The site on this ester cyclase poses a mixed chemical problem. Small and hydrophobic residues on its helices lie beside charged side chains and the N-terminal tail, so a binder has to cover nonpolar surface while accommodating polar groups that would otherwise face water.

Target sequence: MQLILSDIYRGYIACLNAQDWPNLGTFVHDTLHYNERALTLDDYREMLKKDFREIPDLFFDIRLLIEAPPRIAARLRFECAPKAVFMGLRIDGKRVVFCENVFYEFREGKIDTVWSVIDKAAIEAQL

Starting design, a 94-residue minibinder: DDDDDDEMSDEEEKEIEELLKELKKLEKLVDDSDKDGDEEVDKLVQSRLPEIRPRLRRLGRRPRDRKEYQGAMALLFRVMLKVAARRERRRRRQ

Structure prediction before any mutation:
């Protein structure tokens, strides 16, 4: 069976949406760069767990997926209700819709680098 | 027009449970075998994955349905990756 990068990425997203934290290392290296910051896998896992605590109905919905090995570019859509403050904005449970544009670089079938931009202006316009 | 049907039927829920059960068995076979790989186990697992994957994709028409579906998808790809890594290690030794 031939693995392609988009399959690995869809598995990674399914792992996030299942909150399958013990198995995150299947898809992410023990160290990675996130927006130019060096993180351990444990750092990355705790960051994502915090996101789900702050946004209990968080769901990663792939709206665009472009595969150009060793890279993936994706547009993710969120429709959710952050409980309190998100990205410095007081949301207080209001349901907001926004997207994240994100690039990934993979090494040996696992995520090595992430560049993420969340559309904060779109959230702010809904408040 | 978005589909207003936001729930899985009893039949769909049962199918996900069956697929999860099979996927867990496949992962256990892989995990219990030789760490550098058992070619017979890997071939057995790889023969079953093409039968499982389309069934999950059909169920995924409702991506917000259940954590069970997301868990099954994550497990499917985890098993695929484990077998691929073992096959690559065997290939490198030859």
């Amino acid at each position: 069976m031939q693995l392609i990068l988009s399959d690995i990425y869809r598995g990674y997203i399914a792992c996030l949406n299942a909150q399958d934290w013990p198995n995150l290392g299947t898809f992410v290296h023990d160290t990675l760069h996130y927006n130019e910051r060096a993180l351990t896998l444990d750092d990355y896992r705790e960051m994502l767990k915090k996101d789900f605590r702050e946004i209990p109905d968080l769901f990663f919905d792939i709206r665009l997926l472009i595969e150009a090995p060793p890279r993936i570019a994706a547009r993710l859509r969120f429709e959710c209700a952050p409980k309190a403050v998100f990205m410095g904005l007081r949301i207080d449970g209001k349901r907001v819709v926004f997207c994240e544009n994100v690039f990934y670089e993979f090494r040996e079938g696992k995520i090595d680098t992430v560049w993420s931009v969340i559309d904060k202006a779109a959230i702010e316009a809904q408040l | 027009d978005d589909d207003d049907d936001d729930e899985m039927s009893d039949e769909e829920e049962k199918e996900i449970e069956e697929l999860l059960k099979e996927l867990k068995k496949l992962e256990k076979l892989v995990d219990d075998s030789d760490k550098d790989g058992d070619e017979e186990v890997d071939k057995l697992v790889q023969s079953r994955l093409p039968e499982i994957r389309p069934r999950l994709r059909r169920l995924g028409r409702r991506p917000r349905d259940r954590k069970e579906y997301q868990g099954a998808m994550a497990l499917l790809f985890r098993v695929m990756l484990k077998v691929a890594a073992r096959r690559e290690r065997r290939r490198r030794r030859q």

The binder's third helix runs across the target from Met1 and Leu3, past Gly11, Ala14 and Phe27, to Ala18 and Asp20. Its second helix meets the target's Met1 and Asp7, and the connecting loop reaches target Phe59. All structures and binding outcomes here come from a model, and none has been measured. Each candidate makes one or more swaps in the baseline, the best binder so far, and is compared with it.

## Candidate 1: position 74

Threonine in place of Ala74 gives a large predicted loss. The alanine, on the third helix, rests against the target's Ala14 and Cys15, and with threonine the model finds no reliable binding arrangement. A branched, polar side chain probably fits poorly where the helices approach so closely.

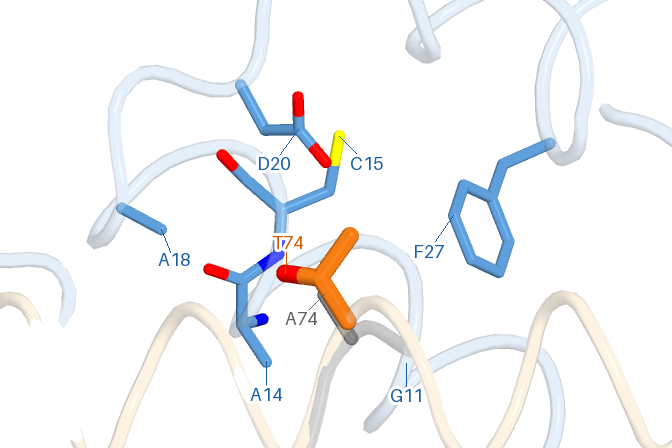
Threonine in place of Ala74, overlaid on the earlier pose near target Gly11, Ala14 and Cys15, with the old side chain gray, the new one orange and target residues blue. Dashes in these pictures mark polar contacts in a single prediction; the discussion ignores those that don't recur across predictions.

## Candidate 2: positions 53, 77 and 78

With glutamate in place of Arg53, histidine in place of Phe77 and lysine in place of Arg78, the design is far less likely to bind, by the model. In the baseline, Arg53 and Arg78 form salt bridges with target Asp7 and Asp20 respectively, while Phe77 covers target Asp7, Arg10, Gly11 and Phe27. The candidate cannot be placed confidently. Charge repulsion and poorer nonpolar packing are plausible causes, but cannot be separated.

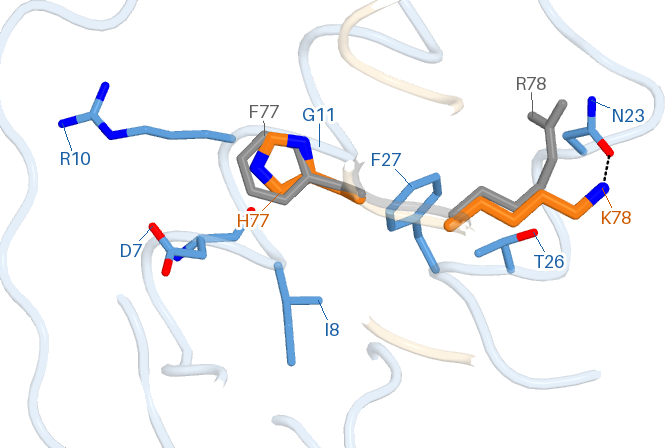
Histidine in place of Phe77 and lysine in place of Arg78, near target Asp7, Gly11, Asn23 and Phe27.

## Candidate 3: position 53

Tyrosine in place of Arg53 is a predicted loss. The tyrosine touches and hydrogen-bonds to target Asp7, and binder Leu81 gains contact with target Thr26, but the salt bridge is gone. The aspartate seems to prefer a positive partner to a neutral donor.

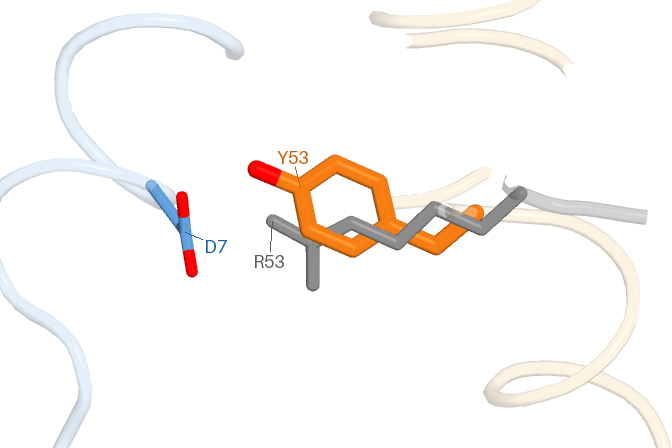
Tyrosine in place of Arg53, beside target Asp7.

## Candidate 4: positions 73, 74 and 78

Tyrosine in place of Met73, proline in place of Ala74 and lysine in place of Arg78 bring a large predicted loss. Met73 only grazes target Ala14 in the baseline, whereas the other two sit firmly in the interface. No dependable pose emerges. Proline lacks the backbone hydrogen that helices rely on, making it a suspect, though not a proven one.

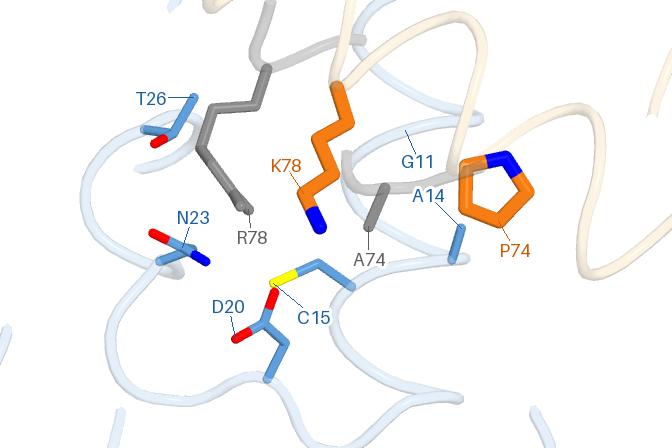
Proline in place of Ala74 and lysine in place of Arg78, near target Ala14, Cys15 and Asp20.

## Candidate 5: position 85

Arginine in place of Ala85 makes binding more likely, by the model. Alanine has no lasting target contact, but arginine reaches from the third helix to hydrogen-bond with the backbone of target Thr26 and Gly109. It also lies against target Lys110, where the new contacts apparently outweigh the nearness of like charges. This becomes the baseline.

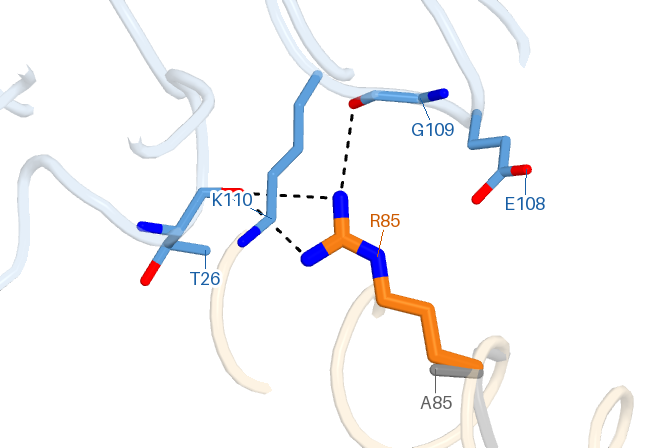
Arginine in place of Ala85, with target Thr26, Gly109 and Lys110.

## Candidate 6: positions 53, 77 and 85

Leucine in place of Arg53, asparagine in place of Phe77 and serine in place of Arg85 produce a large predicted loss. They remove the charge paired with target Asp7, the ring over target Gly11 and Phe27, and the long side chain just gained. The model settles on no convincing complex, and each swap's share is unknown.

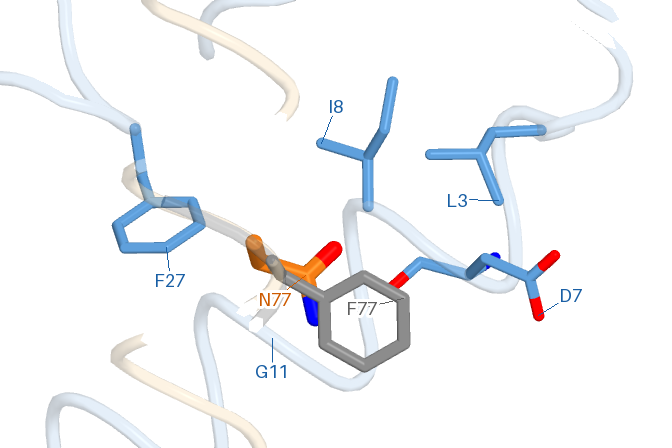
Asparagine in place of Phe77, near target Asp7, Gly11 and Phe27.

## Candidate 7: positions 60 and 63

Glutamate in place of Gly60 and arginine in place of Pro63 yield a predicted gain. Both lie late in the second helix, where the proline only brushes target Phe59, and neither new residue holds a target contact. The binder's neighbouring Arg64, however, gains a salt bridge with target Asp61, perhaps because its loop is repositioned. Both swaps carry forward.

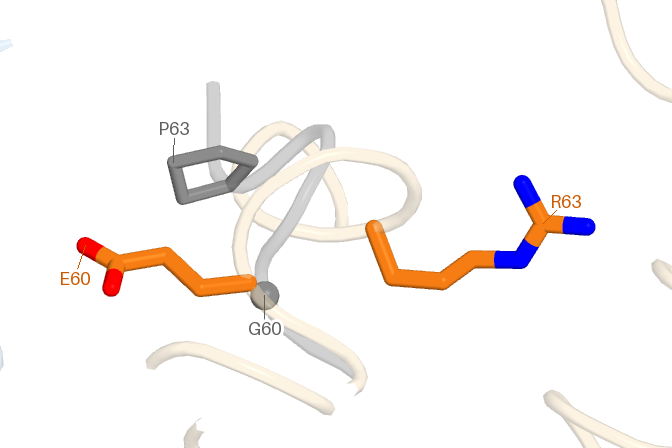
Glutamate in place of Gly60 and arginine in place of Pro63, with the old binder overlaid on the new pose and no target residue near enough to draw.

## Candidate 8: positions 67, 70 and 80

Arginine in place of Lys67, leucine in place of Gln70 and lysine in place of Met80 leave the design less likely to bind, by the model. Position 67 loosens against target Ala18, while Leu70 keeps the glutamine's partners. Lys80 trades packing against target Met1 and Leu3 for a salt bridge with target Asp7, and binder Ala74, Phe77 and Arg78 all lose some contact. The new charge pair apparently cannot repay the lost packing.

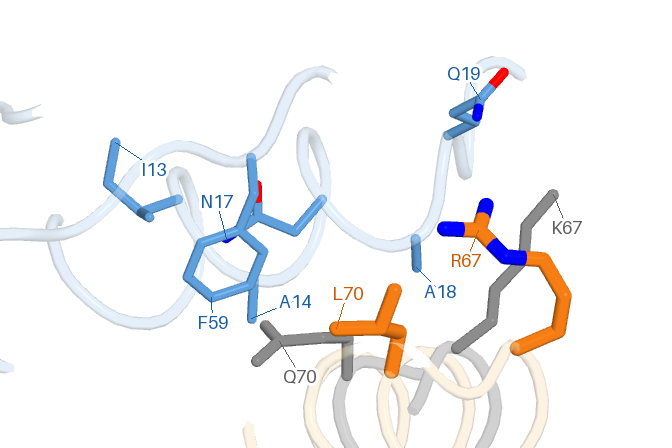
Leucine in place of Gln70 and arginine in place of Lys67, near target Asn17, Ala18, Gln19 and Phe59.

## Candidate 9: position 16

Alanine in place of Ile16 comes out as a predicted loss. Neither side chain on the first helix engages the target, so the contacts offer no explanation. The isoleucine may support the binder's own fold.

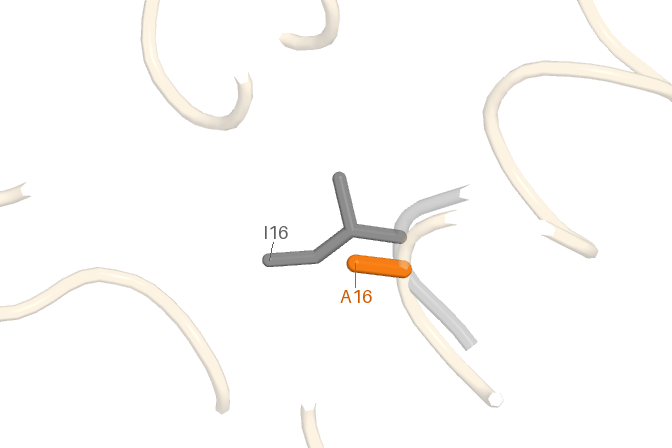
Alanine in place of Ile16, with no target residue near enough to draw.

## Candidate 10: positions 49, 53 and 70

With lysine in place of Leu49, isoleucine in place of Arg53 and leucine in place of Gln70, the predicted loss is large. Positions 49 and 53 release target Met1 and Asp7, and Leu70 keeps target Asn17 and Ala18 but loses Phe59. Packing thins elsewhere on the third helix too, suggesting that the damage is spread across the interface.

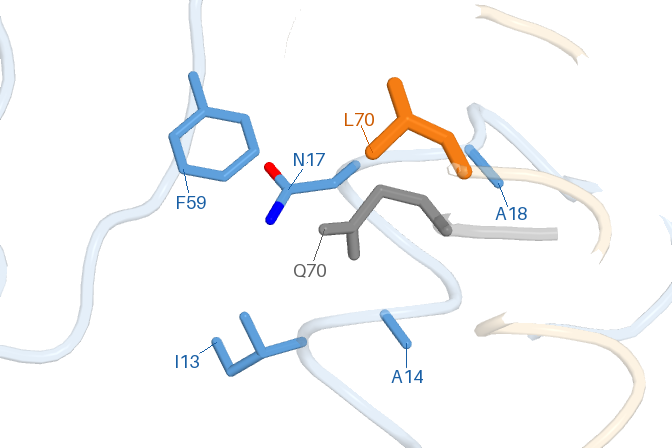
Leucine in place of Gln70, with target Asn17, Ala18 and Phe59.

## Candidate 11: positions 70 and 77

Leucine in place of Gln70 and methionine in place of Phe77 make binding much less likely, by the model. Leu70 exchanges target Phe59 for Ala14, and Met77 exchanges target Arg10 for Ile8. Binder Glu60 gains a salt bridge with target Arg10, while binder Lys67 leaves target Ala18. A flexible chain may fill this space less well than a flat ring, although Leu70 could also be responsible.

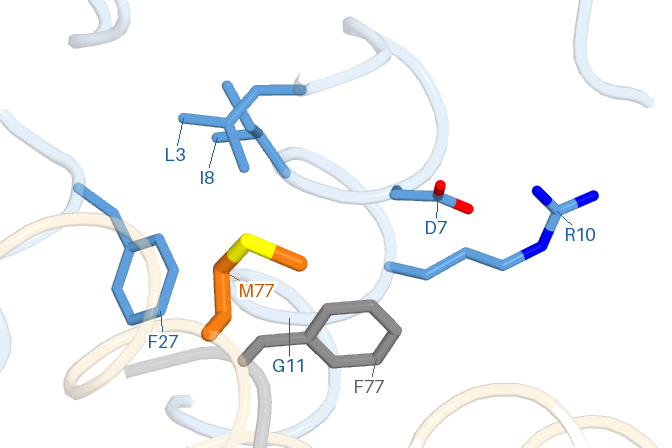
Methionine in place of Phe77, among target Asp7, Ile8, Arg10, Gly11 and Phe27.

## Candidate 12: positions 49, 80 and 81

Phenylalanine in place of Leu49, tryptophan in place of Met80 and valine in place of Leu81 amount to a predicted loss. Trp80 still meets target Met1 and Leu3, but Phe49 loses hold of that methionine. The shorter Val81 touches target Thr26 instead of Leu3, Ile8 and Phe27. All the swaps stay hydrophobic, so shape and reach probably matter here.

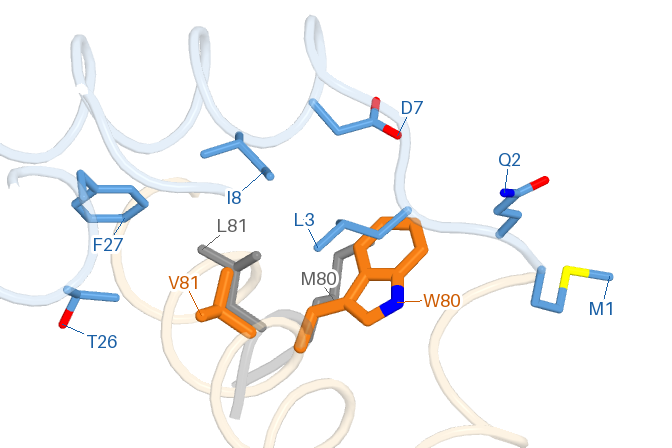
Valine in place of Leu81 and tryptophan in place of Met80, near target Met1, Leu3, Ile8, Thr26 and Phe27.

## Candidate 13: positions 49 and 78

Isoleucine in place of Leu49 and glutamine in place of Arg78 cause a large predicted loss. Position 49 slips off target Met1, and binder Lys67 off target Ala18. Gln78 retains packing against target Asn23 and Thr26 and adds Phe27, but offers target Asp20 only a hydrogen bond where arginine makes a salt bridge. Either swap could contribute.

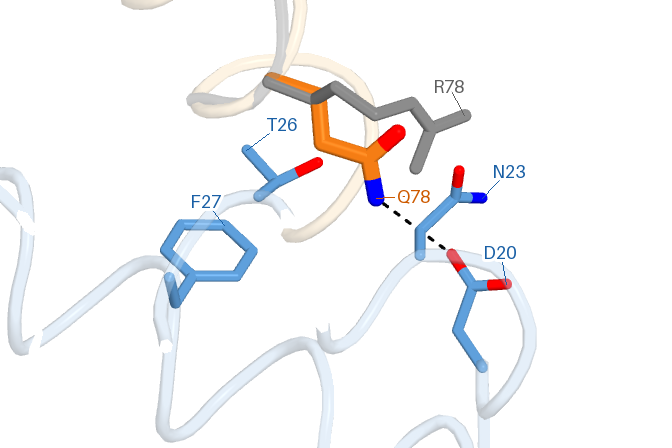
Glutamine in place of Arg78, with target Asp20, Asn23, Thr26 and Phe27.

## Candidate 14: position 78

Leucine in place of Arg78, on its own, leaves the design far less likely to bind, by the model. Leucine keeps contact with target Thr26 but loses Asp20 and Asn23, and binder Lys67 again leaves target Ala18. This isolates the importance of Arg78 and, together with the glutamine result, points to its salt bridge as a likely reason.

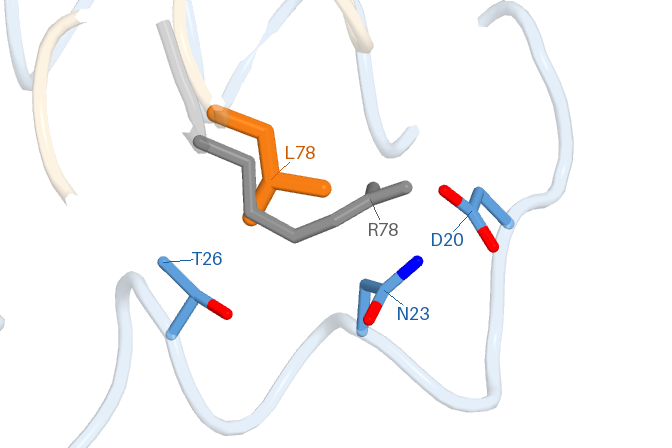
Leucine in place of Arg78, beside target Asp20, Asn23 and Thr26.

## Candidate 15: positions 49, 50 and 64

Tyrosines in place of Leu49 and Pro50, with serine in place of Arg64, give a predicted loss. Position 49 shifts from target Met1 to Leu3, and Tyr50 merely skims target Gln2. Ser64 gives up the salt bridge with target Asp61 and most of the contact with target Phe59, which the added rings seem unable to offset.

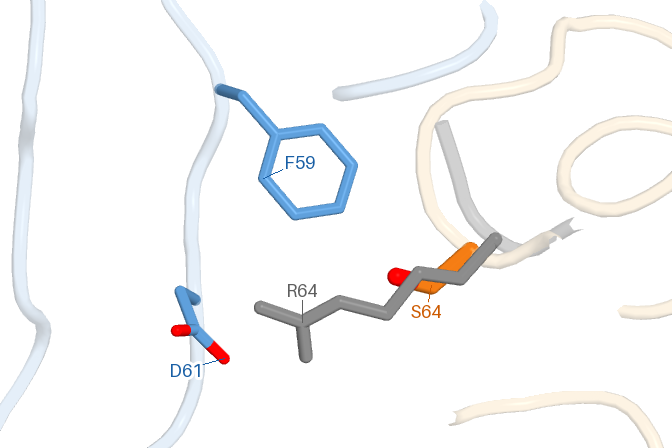
Serine in place of Arg64, near target Phe59 and Asp61.

## Candidate 16: positions 46, 50 and 84

With glutamates in place of Gln46 and Pro50 and valine in place of Ala84, the design is more likely to bind, by the model. Where the baseline's proline has no stable contact, Glu50 lies against target Met1 and hydrogen-bonds to its backbone. Positions 46 and 84 keep their contacts with target Met1 and Leu3 respectively, and binder Val83 now meets that methionine too. A closer hold on the target's tail may explain the gain, though no swap is isolated. All three enter the baseline.

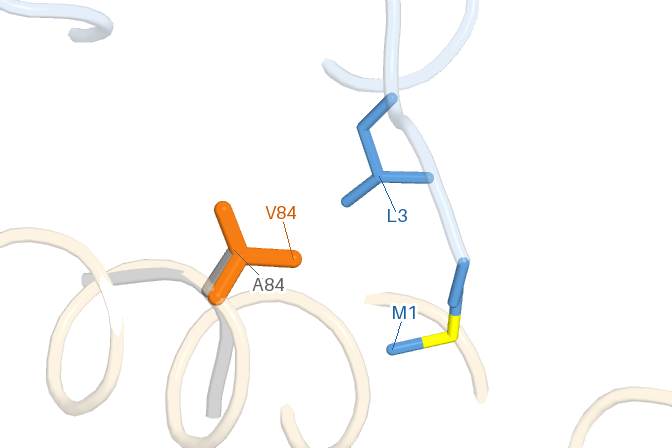
Valine in place of Ala84, with target Met1 and Leu3.

## Candidate 17: position 88

Isoleucine in place of Glu88 leaves predicted binding essentially unchanged. Neither residue, late in the third helix, makes sustained contact with the target, which fits the neutral result. The baseline keeps its glutamate.

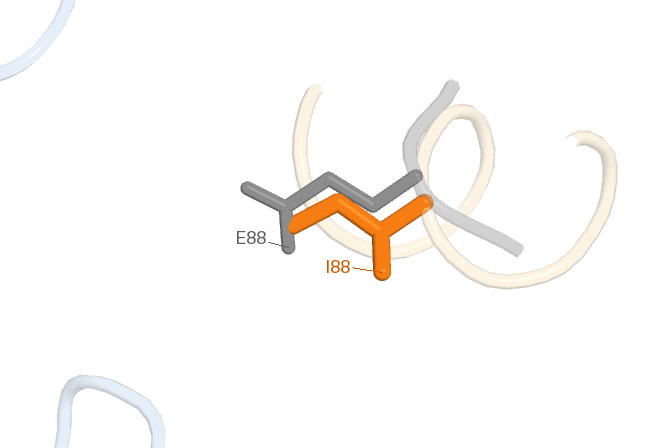
Isoleucine in place of Glu88, with no target residue close enough to show.

## The resulting design

Candidate 16 is the best overall, a large predicted gain over the start, with a confidently modelled interface. It carries Glu46, Glu50, Glu60, Arg63, Val84 and Arg85.

Final sequence: DDDDDDEMSDEEEKEIEELLKELKKLEKLVDDSDKDGDEEVDKLVESRLEEIRPRLRRLERRRRDRKEYQGAMALLFRVMLKVVRRRERRRRRQ

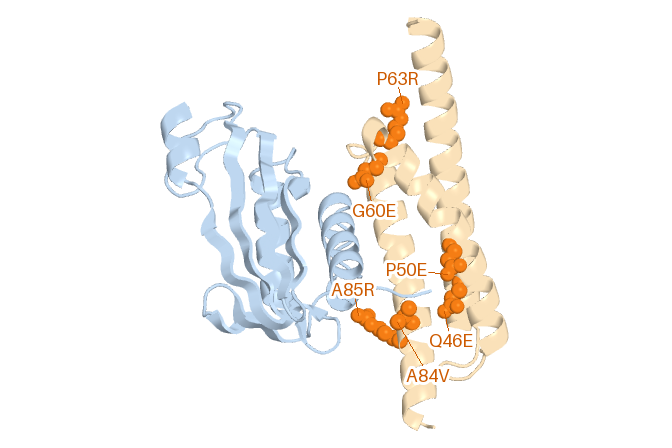
The whole final complex, with the target pale blue, the binder pale orange and side chains that differ from the start as orange spheres.

The predictions favor a closely fitted nonpolar face on the binder's third helix. Position 74 suits a small alanine against target Ala14 and Cys15. On the evidence of combined swaps only, it is also best to keep the aromatic Phe77 over target Gly11 and Phe27, aliphatic Leu49, Met80 and Leu81 around target Met1, Leu3 and Ile8, and polar Gln70 beside target Asn17.

Around that face, they favor binder arginines: at 78 for target Asp20, at 53 for target Asp7, at 85 for the target backbone at Thr26 and Gly109, and probably at 64 for target Asp61. Glu60 and Arg63 are favored as a pair, and Glu46, Glu50 and Val84 as a group around the target's tail. The model argues against threonine or proline at 74, neutral replacements for the salt-bridging arginines, and assuming that a hydrophobic residue away from the interface, such as binder Ile16, can be trimmed without cost.